Scientist: The target is a bacterial GTP pyrophosphokinase, possibly just one domain of it. The binder is a 73-residue minibinder that lies across a patch of helices and loops on its surface. What is that patch like, and how does the binder meet it?
Target: MATIERALEIAVQAHKGFKDKSGQPYILHPLRIMHKMRSDDARIVAILHDVVEDSVPPHRWGFEELRAEGFAEHILEALDRVTRRETETYEEFVERSAGSALSMEVKLGDLEDNMDLRRNRAVTERDVERMKRYLKAWHRLTSGKAPEAEA
Starting binder: SSSSDEEQDAKEARALALIREMNEIIKRKGSRLSKKVREEIEVVKRLLRIALKNFDYDAVINLLTPFIKYISQ

The two are predicted to dock like this:
Amino acid sequence: MATIERALEIAVQAHKGFKDKSGQPYILHPLRIMHKMRSDDARIVAILHDVVEDSVPPHRWGFEELRAEGFAEHILEALDRVTRRETETYEEFVERSAGSALSMEVKLGDLEDNMDLRRNRAVTERDVERMKRYLKAWHRLTSGKAPEAEA
Amino acid sequence: SSSSDEEQDAKEARALALIREMNEIIKRKGSRLSKKVREEIEVVKRLLRIALKNFDYDAVINLLTPFIKYISQ
Repeated sequence: MATIERALEIAVQAHKGFKDKSGQPYILHPLRIMHKMRSDDARIVAILHDVVEDSVPPHRWGFEELRAEGFAEHILEALDRVTRRETETYEEFVERSAGSALSMEVKLGDLEDNMDLRRNRAVTERDVERMKRYLKAWHRLTSGKAPEAEA
Repeated sequence: SSSSDEEQDAKEARALALIREMNEIIKRKGSRLSKKVREEIEVVKRLLRIALKNFDYDAVINLLTPFIKYISQ
């Protein structure tokens, strides 16, 4: 029932009118991440990854609303793992995002998109502080992928 | 150890403590919160998530300091 097309409709609705820091339509961010994903499940999670964070009444998209749309529990679990909680440190959030293969792939794509400074008109000191946090998280997550190399 | 990293960690801790305080007030008041205040809380929560996503702990602190007083009445 819930498809990539439905996820796109929801994300477009949820992000309509929002701009990124460079003044571009916010919807382009999840679309770029979606194109980097390797499965339809990962594409759906990437499309929706900011929907819970960015929705407000009257068009609130919480996990219960997404469940009612027919998104599978493993998708909702991954989406939860990439939705920062208000009471977590960023380090705690990064650790939780690594808890499934699906959530980790999406989180890595999100970090890479956030670190792409080519879209910035200028680089501020706050941008530098954000890059330090993103890069640390990216190395932590990619280091976790390396242990499977031994057989 | 960088003093900038320590300052940022301290701001994060302060911001999260304020968020916890807000959440405790919301839980304690429950149904005594008006519909208007509940709607304002939802807007504030969205702003907090945006601020956290951008590591903007000053924004969290500046937003929540007066808002906690407002909902505590």

Colleague: It is a strongly charged patch. One side is rich in basic residues: the target's R84, R126, R130 and R133, with Y90 and Y134 among them. The other side is more acidic, with D50, E53, D54 and E86, though K21 and R60 sit nearby. The binder's helix 1 brings D9, E12, L16 and I19 to the target, and its helix 2 brings E42, R46, R49, K53 and N54. The loop after helix 2 adds F55 and D56. All of this, outcomes included, is a structure prediction model's opinion of the interface; nothing has been measured in a lab.

Scientist: Start in that loop. What does F55D do to the binder's affinity for the target?

Colleague: It is predicted to lower it, by a wide margin. In the parent, F55 packs against the target's Y90, R130, R133 and Y134. With D55, the model no longer settles on a trustworthy placement. D is small and charged, so it probably can't replace the aromatic packing, even with arginines nearby. The parent stays.

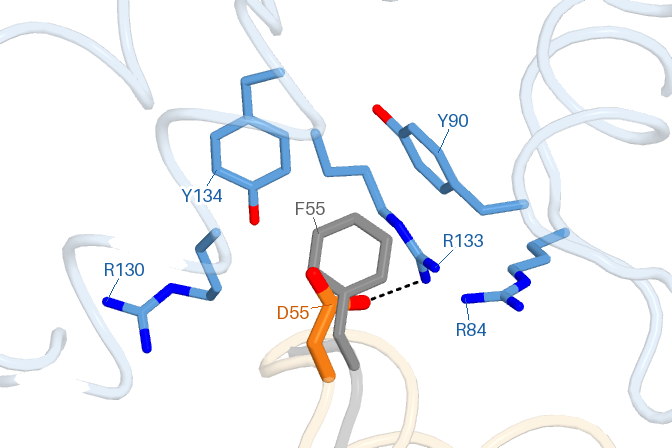
Close-up of F55D, with the old side chain in gray, the new one in orange and the target's R84, Y90, R130, R133 and Y134 in blue. Each close-up shows one of several predicted models, with close polar atoms joined by dashes; the text goes by what most predictions agree on, which may be fewer bonds.

Scientist: Next door, true or false: the D56T mutant would outperform the parent in binding the target?

Colleague: False; it is predicted to underperform badly. D56 forms a salt bridge with the target's R126 and packs against it. T56 leaves the model without a clear pose. T carries no charge, so the likely cost is the pairing with R126. The parent is unchanged.

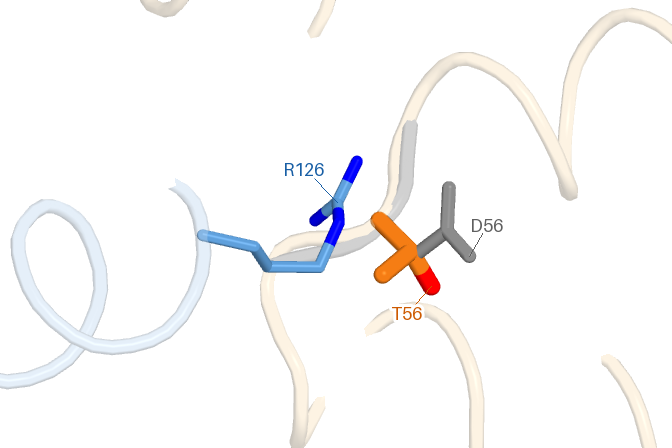
Close-up of D56T, laid onto the earlier design's pose, with the target's R126 drawn.

Scientist: On helix 1, is the E12I mutant worth pursuing for binding?

Colleague: No, the predictions have it binding much worse. E12 does three jobs in the parent: a salt bridge with the target's R84, packing on T89, and a side-chain hydrogen bond to the backbone of Y90. I12 yields no dependable pose. An oily side chain can make neither the salt bridge nor the hydrogen bond, which probably explains the drop. E12 stays.

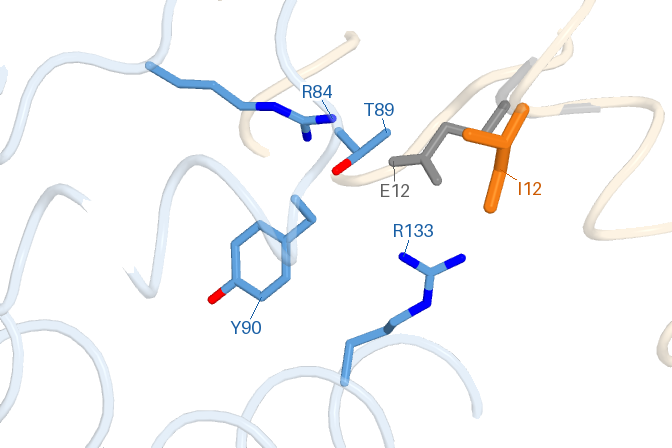
Close-up of E12I, laid onto the earlier design's pose, with the target's R84, T89, Y90 and R133 drawn.

Scientist: Now three changes together: K45Y and I50K on helix 2, and Y57F at the start of helix 3. Would they tighten or loosen the grip on the target?

Colleague: Loosen it, and severely, as modelled. Yet the parent has little to lose here. K45 only grazes the target's E86, Y57 lightly touches R84 and R133, and I50 has no steady contact. The mutant has no reliable pose to inspect, so the contacts don't explain the fall, and no single change can be blamed. The parent carries on.

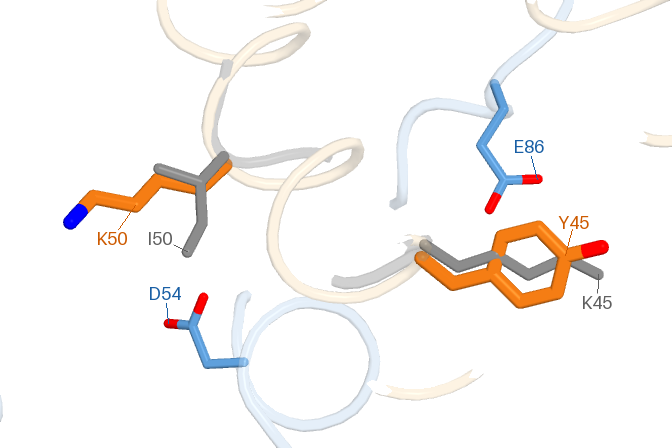
Close-up of I50K and K45Y, laid onto the earlier design's pose, with the target's D54 and E86 drawn.

Scientist: Another trio: D9E and E12R on helix 1, with F55P in the loop. Is it likely to gain or lose affinity?

Colleague: Likely to lose a great deal, by the model's estimate. D9 pairs with the target's R133, E12 with R84, and F55 packs among Y90, R130, R133 and Y134. None of these contacts can be placed confidently in the mutant. E12R puts a positive charge where the parent meets a positive R84, and F55P removes an aromatic ring. Either could hurt, but the trio doesn't separate them. The parent holds.

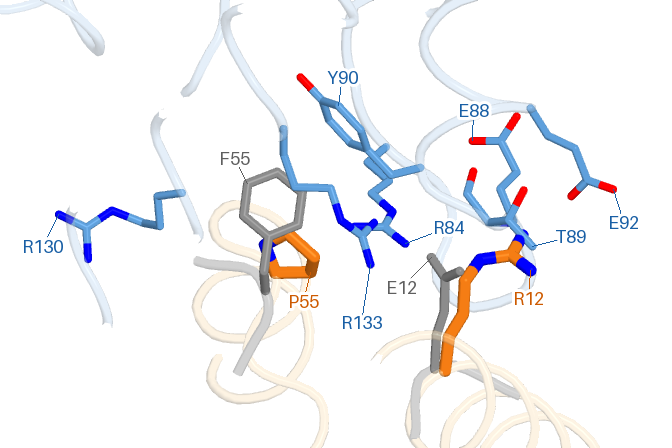
Close-up of F55P and E12R, laid onto the earlier design's pose, with the target's R84, E88, T89, Y90, E92, R130 and R133 drawn.

Scientist: What does L16Y, in the middle of helix 1, do to affinity?

Colleague: It is predicted to lower it, plainly but less drastically. L16 packs over the target's T87, E88 and T89. Y16 gives that up for a hydrogen bond to R84. Meanwhile E12 loses its links to R84, T89 and Y90 and ends up near E91, a like charge. The bulkier, polar-tipped Y may be disturbing its neighbor E12. L16 stays.

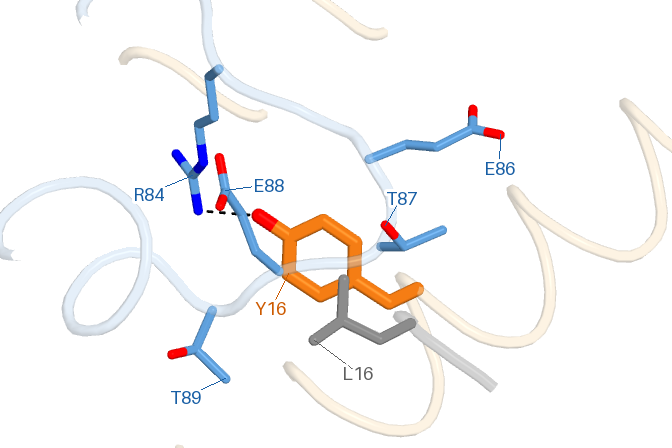
Close-up of L16Y, with the target's R84, E86, T87, E88 and T89 drawn.

Scientist: Back to the loop, keeping an aromatic ring this time. True or false: F55W would outperform the parent?

Colleague: False; the prediction is a large loss. F55 packs on Y90, R130, R133 and Y134, while W55 gives no pose the model trusts. W is aromatic too, so a ring alone is evidently not enough. Its larger size may be the problem, though no contacts are available to confirm that. F55 remains.

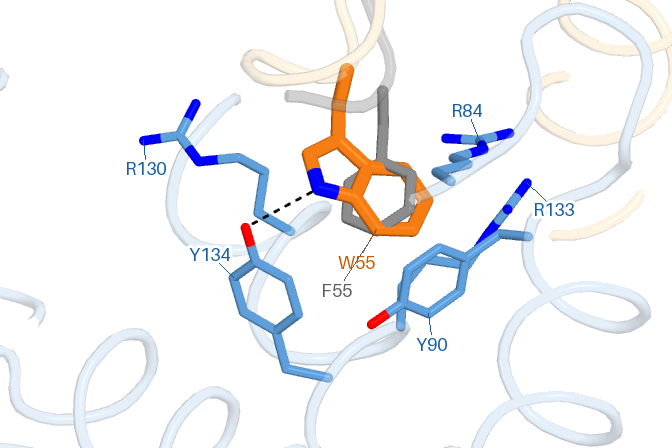
Close-up of F55W, with the target's R84, Y90, R130, R133 and Y134 drawn.

Scientist: At the end of helix 2, is N54D worth pursuing for binding?

Colleague: Yes, it is predicted to bind better. N54 merely packs against the target's R130. D54 forms salt bridges with both K21 and R130. Swapping a neutral side chain for a negative one between two positive residues is a sensible match. N54D is carried forward, and this mutant is the new parent.

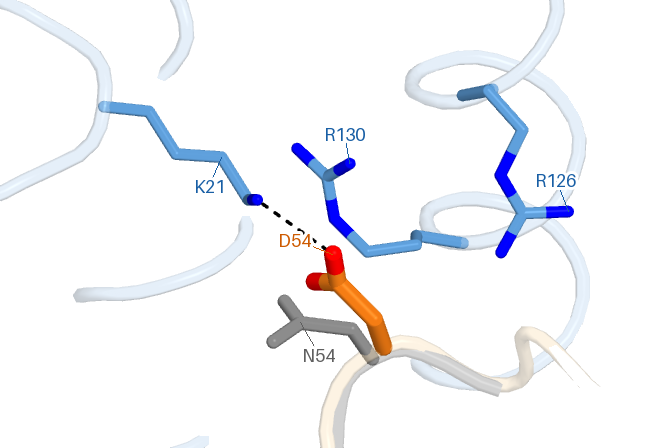
Close-up of N54D, with the target's K21, R126 and R130 drawn.

Scientist: On that parent, take K45R and I50R on helix 2 with Y70R on helix 3. Would they tighten or loosen the grip?

Colleague: Tighten it, the model expects. K45 only brushed the target's E86, and R45 now forms a salt bridge with it. I50 had no steady contact, and R50 pairs with the target's D54. Residue 70 touches nothing steadily before or after. The binder's D5 does drift near E129, a like charge. The new pairings with acidic residues probably help, though the changes weren't tested apart. All three join the parent.

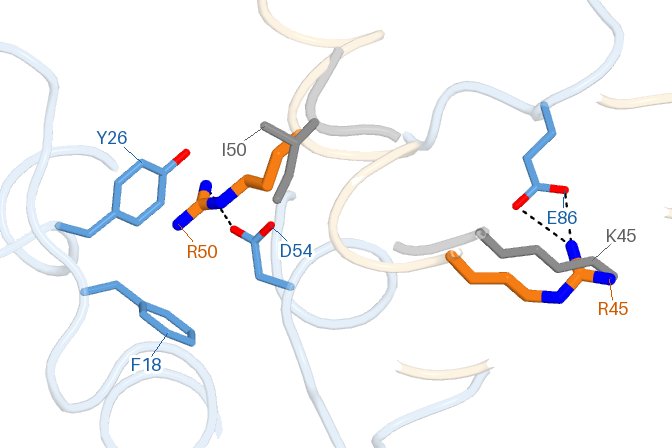
Close-up of K45R and I50R, with the target's F18, Y26, D54 and E86 drawn.

Scientist: With those in place, consider N23L on helix 1 plus R46F and R49A on helix 2. Likely to gain or lose affinity?

Colleague: Likely to lose much of it, according to the predictions. R46 packs on the target's F18, D54 and V56, and its side chain hydrogen-bonds to the backbone of D54. R49 packs on E53 and bonds to its backbone, while N23 just skims E86 and T87. The mutant has no convincing pose. R46F gives up a positive charge beside acidic D54, a plausible cause, but the three came together. The parent stands.

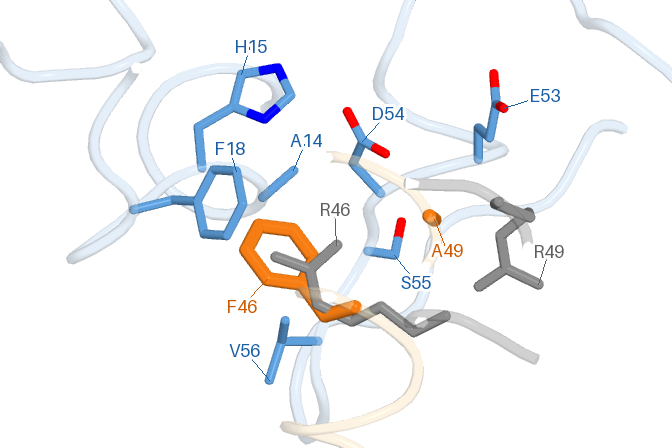
Close-up of R46F and R49A, with the target's A14, H15, F18, E53, D54, S55 and V56 drawn.

Scientist: What do R49L, K53F and F55K do together?

Colleague: They are predicted to lower affinity sharply. K53 has a salt bridge with the target's D50 and a hydrogen bond to Y26, R49 holds E53, and F55 packs around Y90. The model can't place the replacements with confidence. K53F removes a charge that D50 was pairing with, and F55K puts a positive charge beside R130 and R133. Both look unfavorable, but their shares can't be split. No change to the parent.

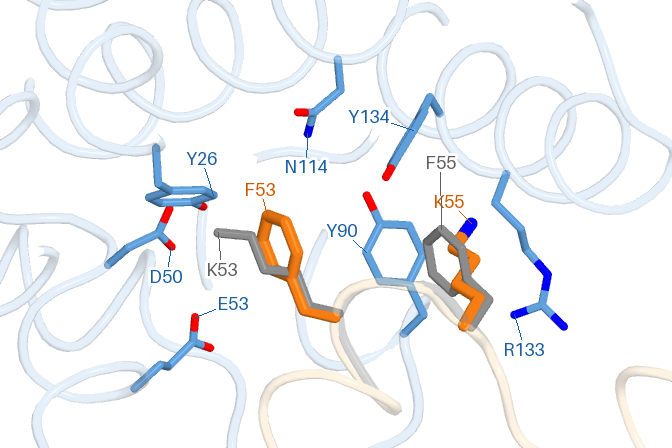
Close-up of F55K and K53F, laid onto the earlier design's pose, with the target's Y26, D50, E53, Y90, N114, R133 and Y134 drawn.

Scientist: True or false: D9R and R20V on helix 1, with R49N on helix 2, would outperform the parent?

Colleague: False; it is predicted to fall far short. D9 forms a salt bridge with the target's R133, R20 makes slight contact with T87, and R49 holds E53. The mutant's pose is too uncertain to read. D9R sets positive against positive at R133, a likely contributor, though not an isolated one. The parent remains.

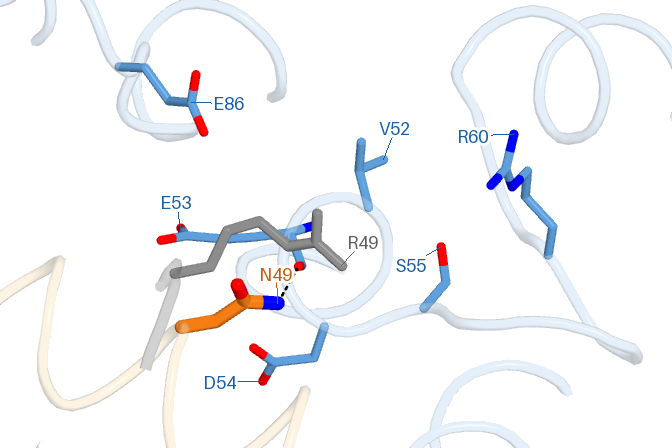
Close-up of R49N, with the target's V52, E53, D54, S55, R60 and E86 drawn.

Scientist: Is the trio of R20N, R45L and L52I worth pursuing?

Colleague: No, it is predicted to bind worse. L45 loses the salt bridge R45 had with the target's E86. N20 still just grazes T87. I52 keeps its backbone hydrogen bond to R84 and packs on R84, but no longer on E86. R46 also loses F18 and its bond to the backbone of D54. Losing the charge at 45 fits the decline, without being proven as its cause. R45 stays with the parent.

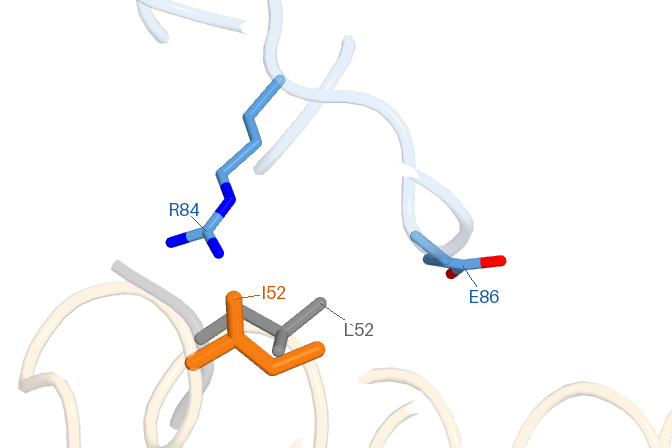
Close-up of L52I, with the target's R84 and E86 drawn.

Scientist: D5E on helix 1, F55N in the loop and Y57F on helix 3: would they tighten or loosen the grip?

Colleague: Loosen it, by the model's reckoning. E5 moves from near E129 to a faint touch on K136. N55 hydrogen-bonds to the target's R84 but packs only on Y90 and R133, dropping R130 and Y134. F57 packs on R133 in place of Y57's hydrogen bond to R84. N23 gains a bond to E86, while L16, R46 and L52 each lose a contact. The thinner packing at 55 may matter, but the trio doesn't isolate it. The parent is kept.

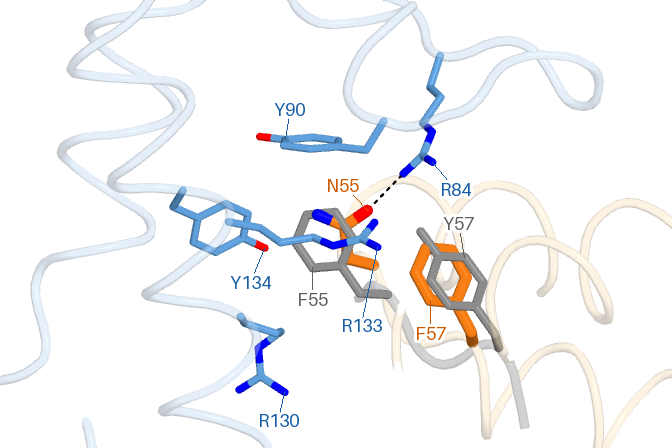
Close-up of F55N and Y57F, with the target's R84, Y90, R130, R133 and Y134 drawn.

Scientist: Now Q8N and I19A on helix 1, with F55Y in the loop. Gain or lose?

Colleague: Likely to lose heavily, as computed. Y55 still packs on all four residues that F55 did, and N8 now packs on the target's R133. A19, however, only skims E86 and T87 where I19 packed on E86, and E12 loses a salt bridge with R133. L48 and R50 even pick up packing, on E86 and Y26. The smaller A19 may cost something, but these contacts don't account for so large a drop. The parent stays.

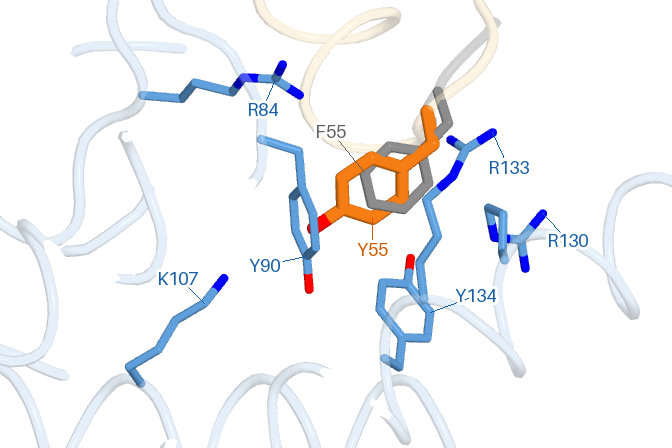
Close-up of F55Y, with the target's R84, Y90, K107, R130, R133 and Y134 drawn.

Scientist: A subtle one: what does E12D do to affinity?

Colleague: It is predicted to lower it greatly. In this parent, E12 bridges both R84 and R133, packs on T89 and bonds to the backbone of Y90. D12 keeps only R133 and sits near E91, a like charge. The charge is the same but the side chain is shorter, so reach is probably what's missing. E12 stays.

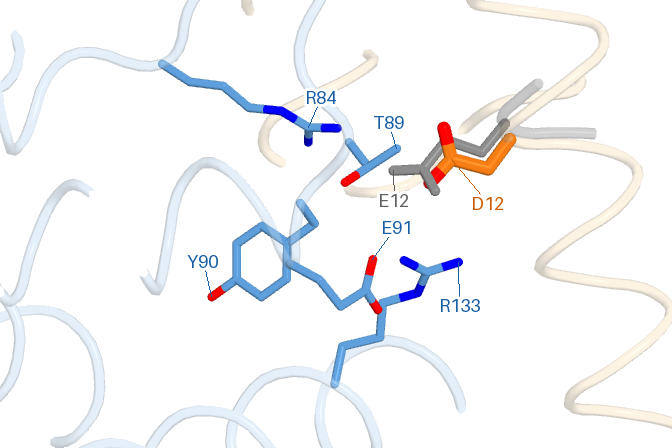
Close-up of E12D, with the target's R84, T89, Y90, E91 and R133 drawn.

Scientist: N23L on helix 1 with R49A and L52M on helix 2. True or false: it would outperform the parent?

Colleague: True, it is predicted to outperform it. L23 packs on the target's E86, which N23 hardly met. A49 gives up R49's hold on E53. M52 keeps its backbone hydrogen bond to R84 but loses its packing on R84 and E86. R20 gains packing on T87 and a hydrogen bond to its backbone. The gains around helix 1 may outweigh the losses, but credit can't be divided. All three changes are carried forward.

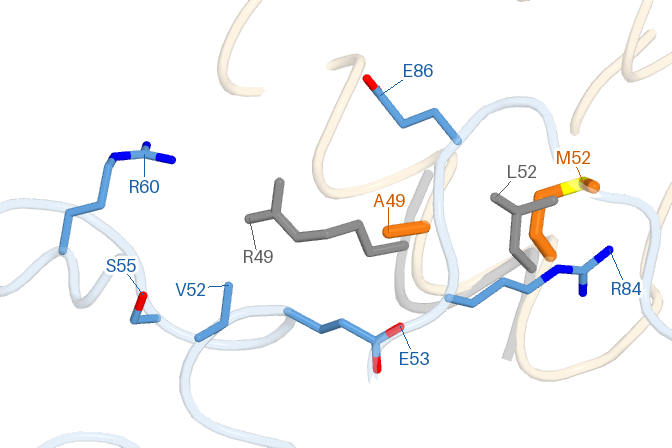
Close-up of L52M and R49A, with the target's V52, E53, S55, R60, R84 and E86 drawn.

Scientist: So which design ends up best, and what does it carry?

Colleague: That last mutant, with N23L, K45R, R49A, I50R, L52M, N54D and Y70R. It is predicted to bind far better than the starting design.
Best design: SSSSDEEQDAKEARALALIREMLEIIKRKGSRLSKKVREEIEVVRRLLARAMKDFDYDAVINLLTPFIKRISQ

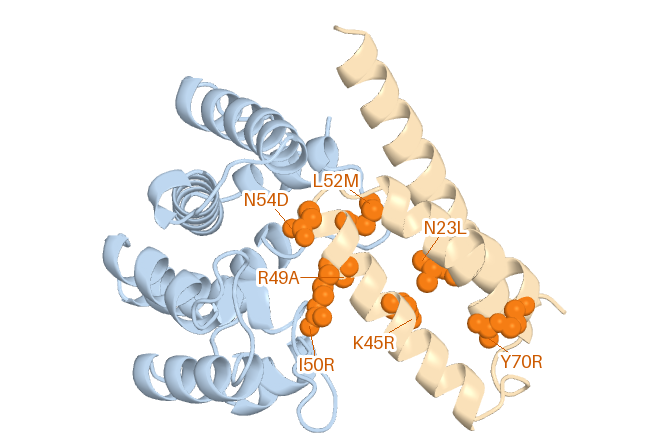
The whole final complex, with the target in pale blue, the binder in pale orange and the side chains that differ from the start shown as orange spheres.

Scientist: What does this target want from a binder, then?

Colleague: The predictions favor matching its charges and filling its aromatic corner. Position 55 wants F: D and W each fail alone, and P, K, N and Y all sit in losing combinations, though Y kept the packing. Position 12 wants E, since I and the shorter D both fail alone. Position 56 wants D facing R126; T fails there. Position 54 prefers D to N, near K21 and R130.

On the acidic side, basic residues suit 45, 46 and 53, facing E86, D54 and D50. The evidence against L45, F46 and F53 comes only from combinations. R50 arrived in a winning trio, but its pairing with the target's D54 is not among the final design's confident contacts. On helix 1, L16 is better than Y, and L23 is promising but not isolated.

R49 looks dispensable: A49 appears in the best design, despite also appearing in a losing trio with R46F. What to avoid is removing a paired charge, setting like charges together, or assuming that a similar side chain will do, as E12D and F55W show.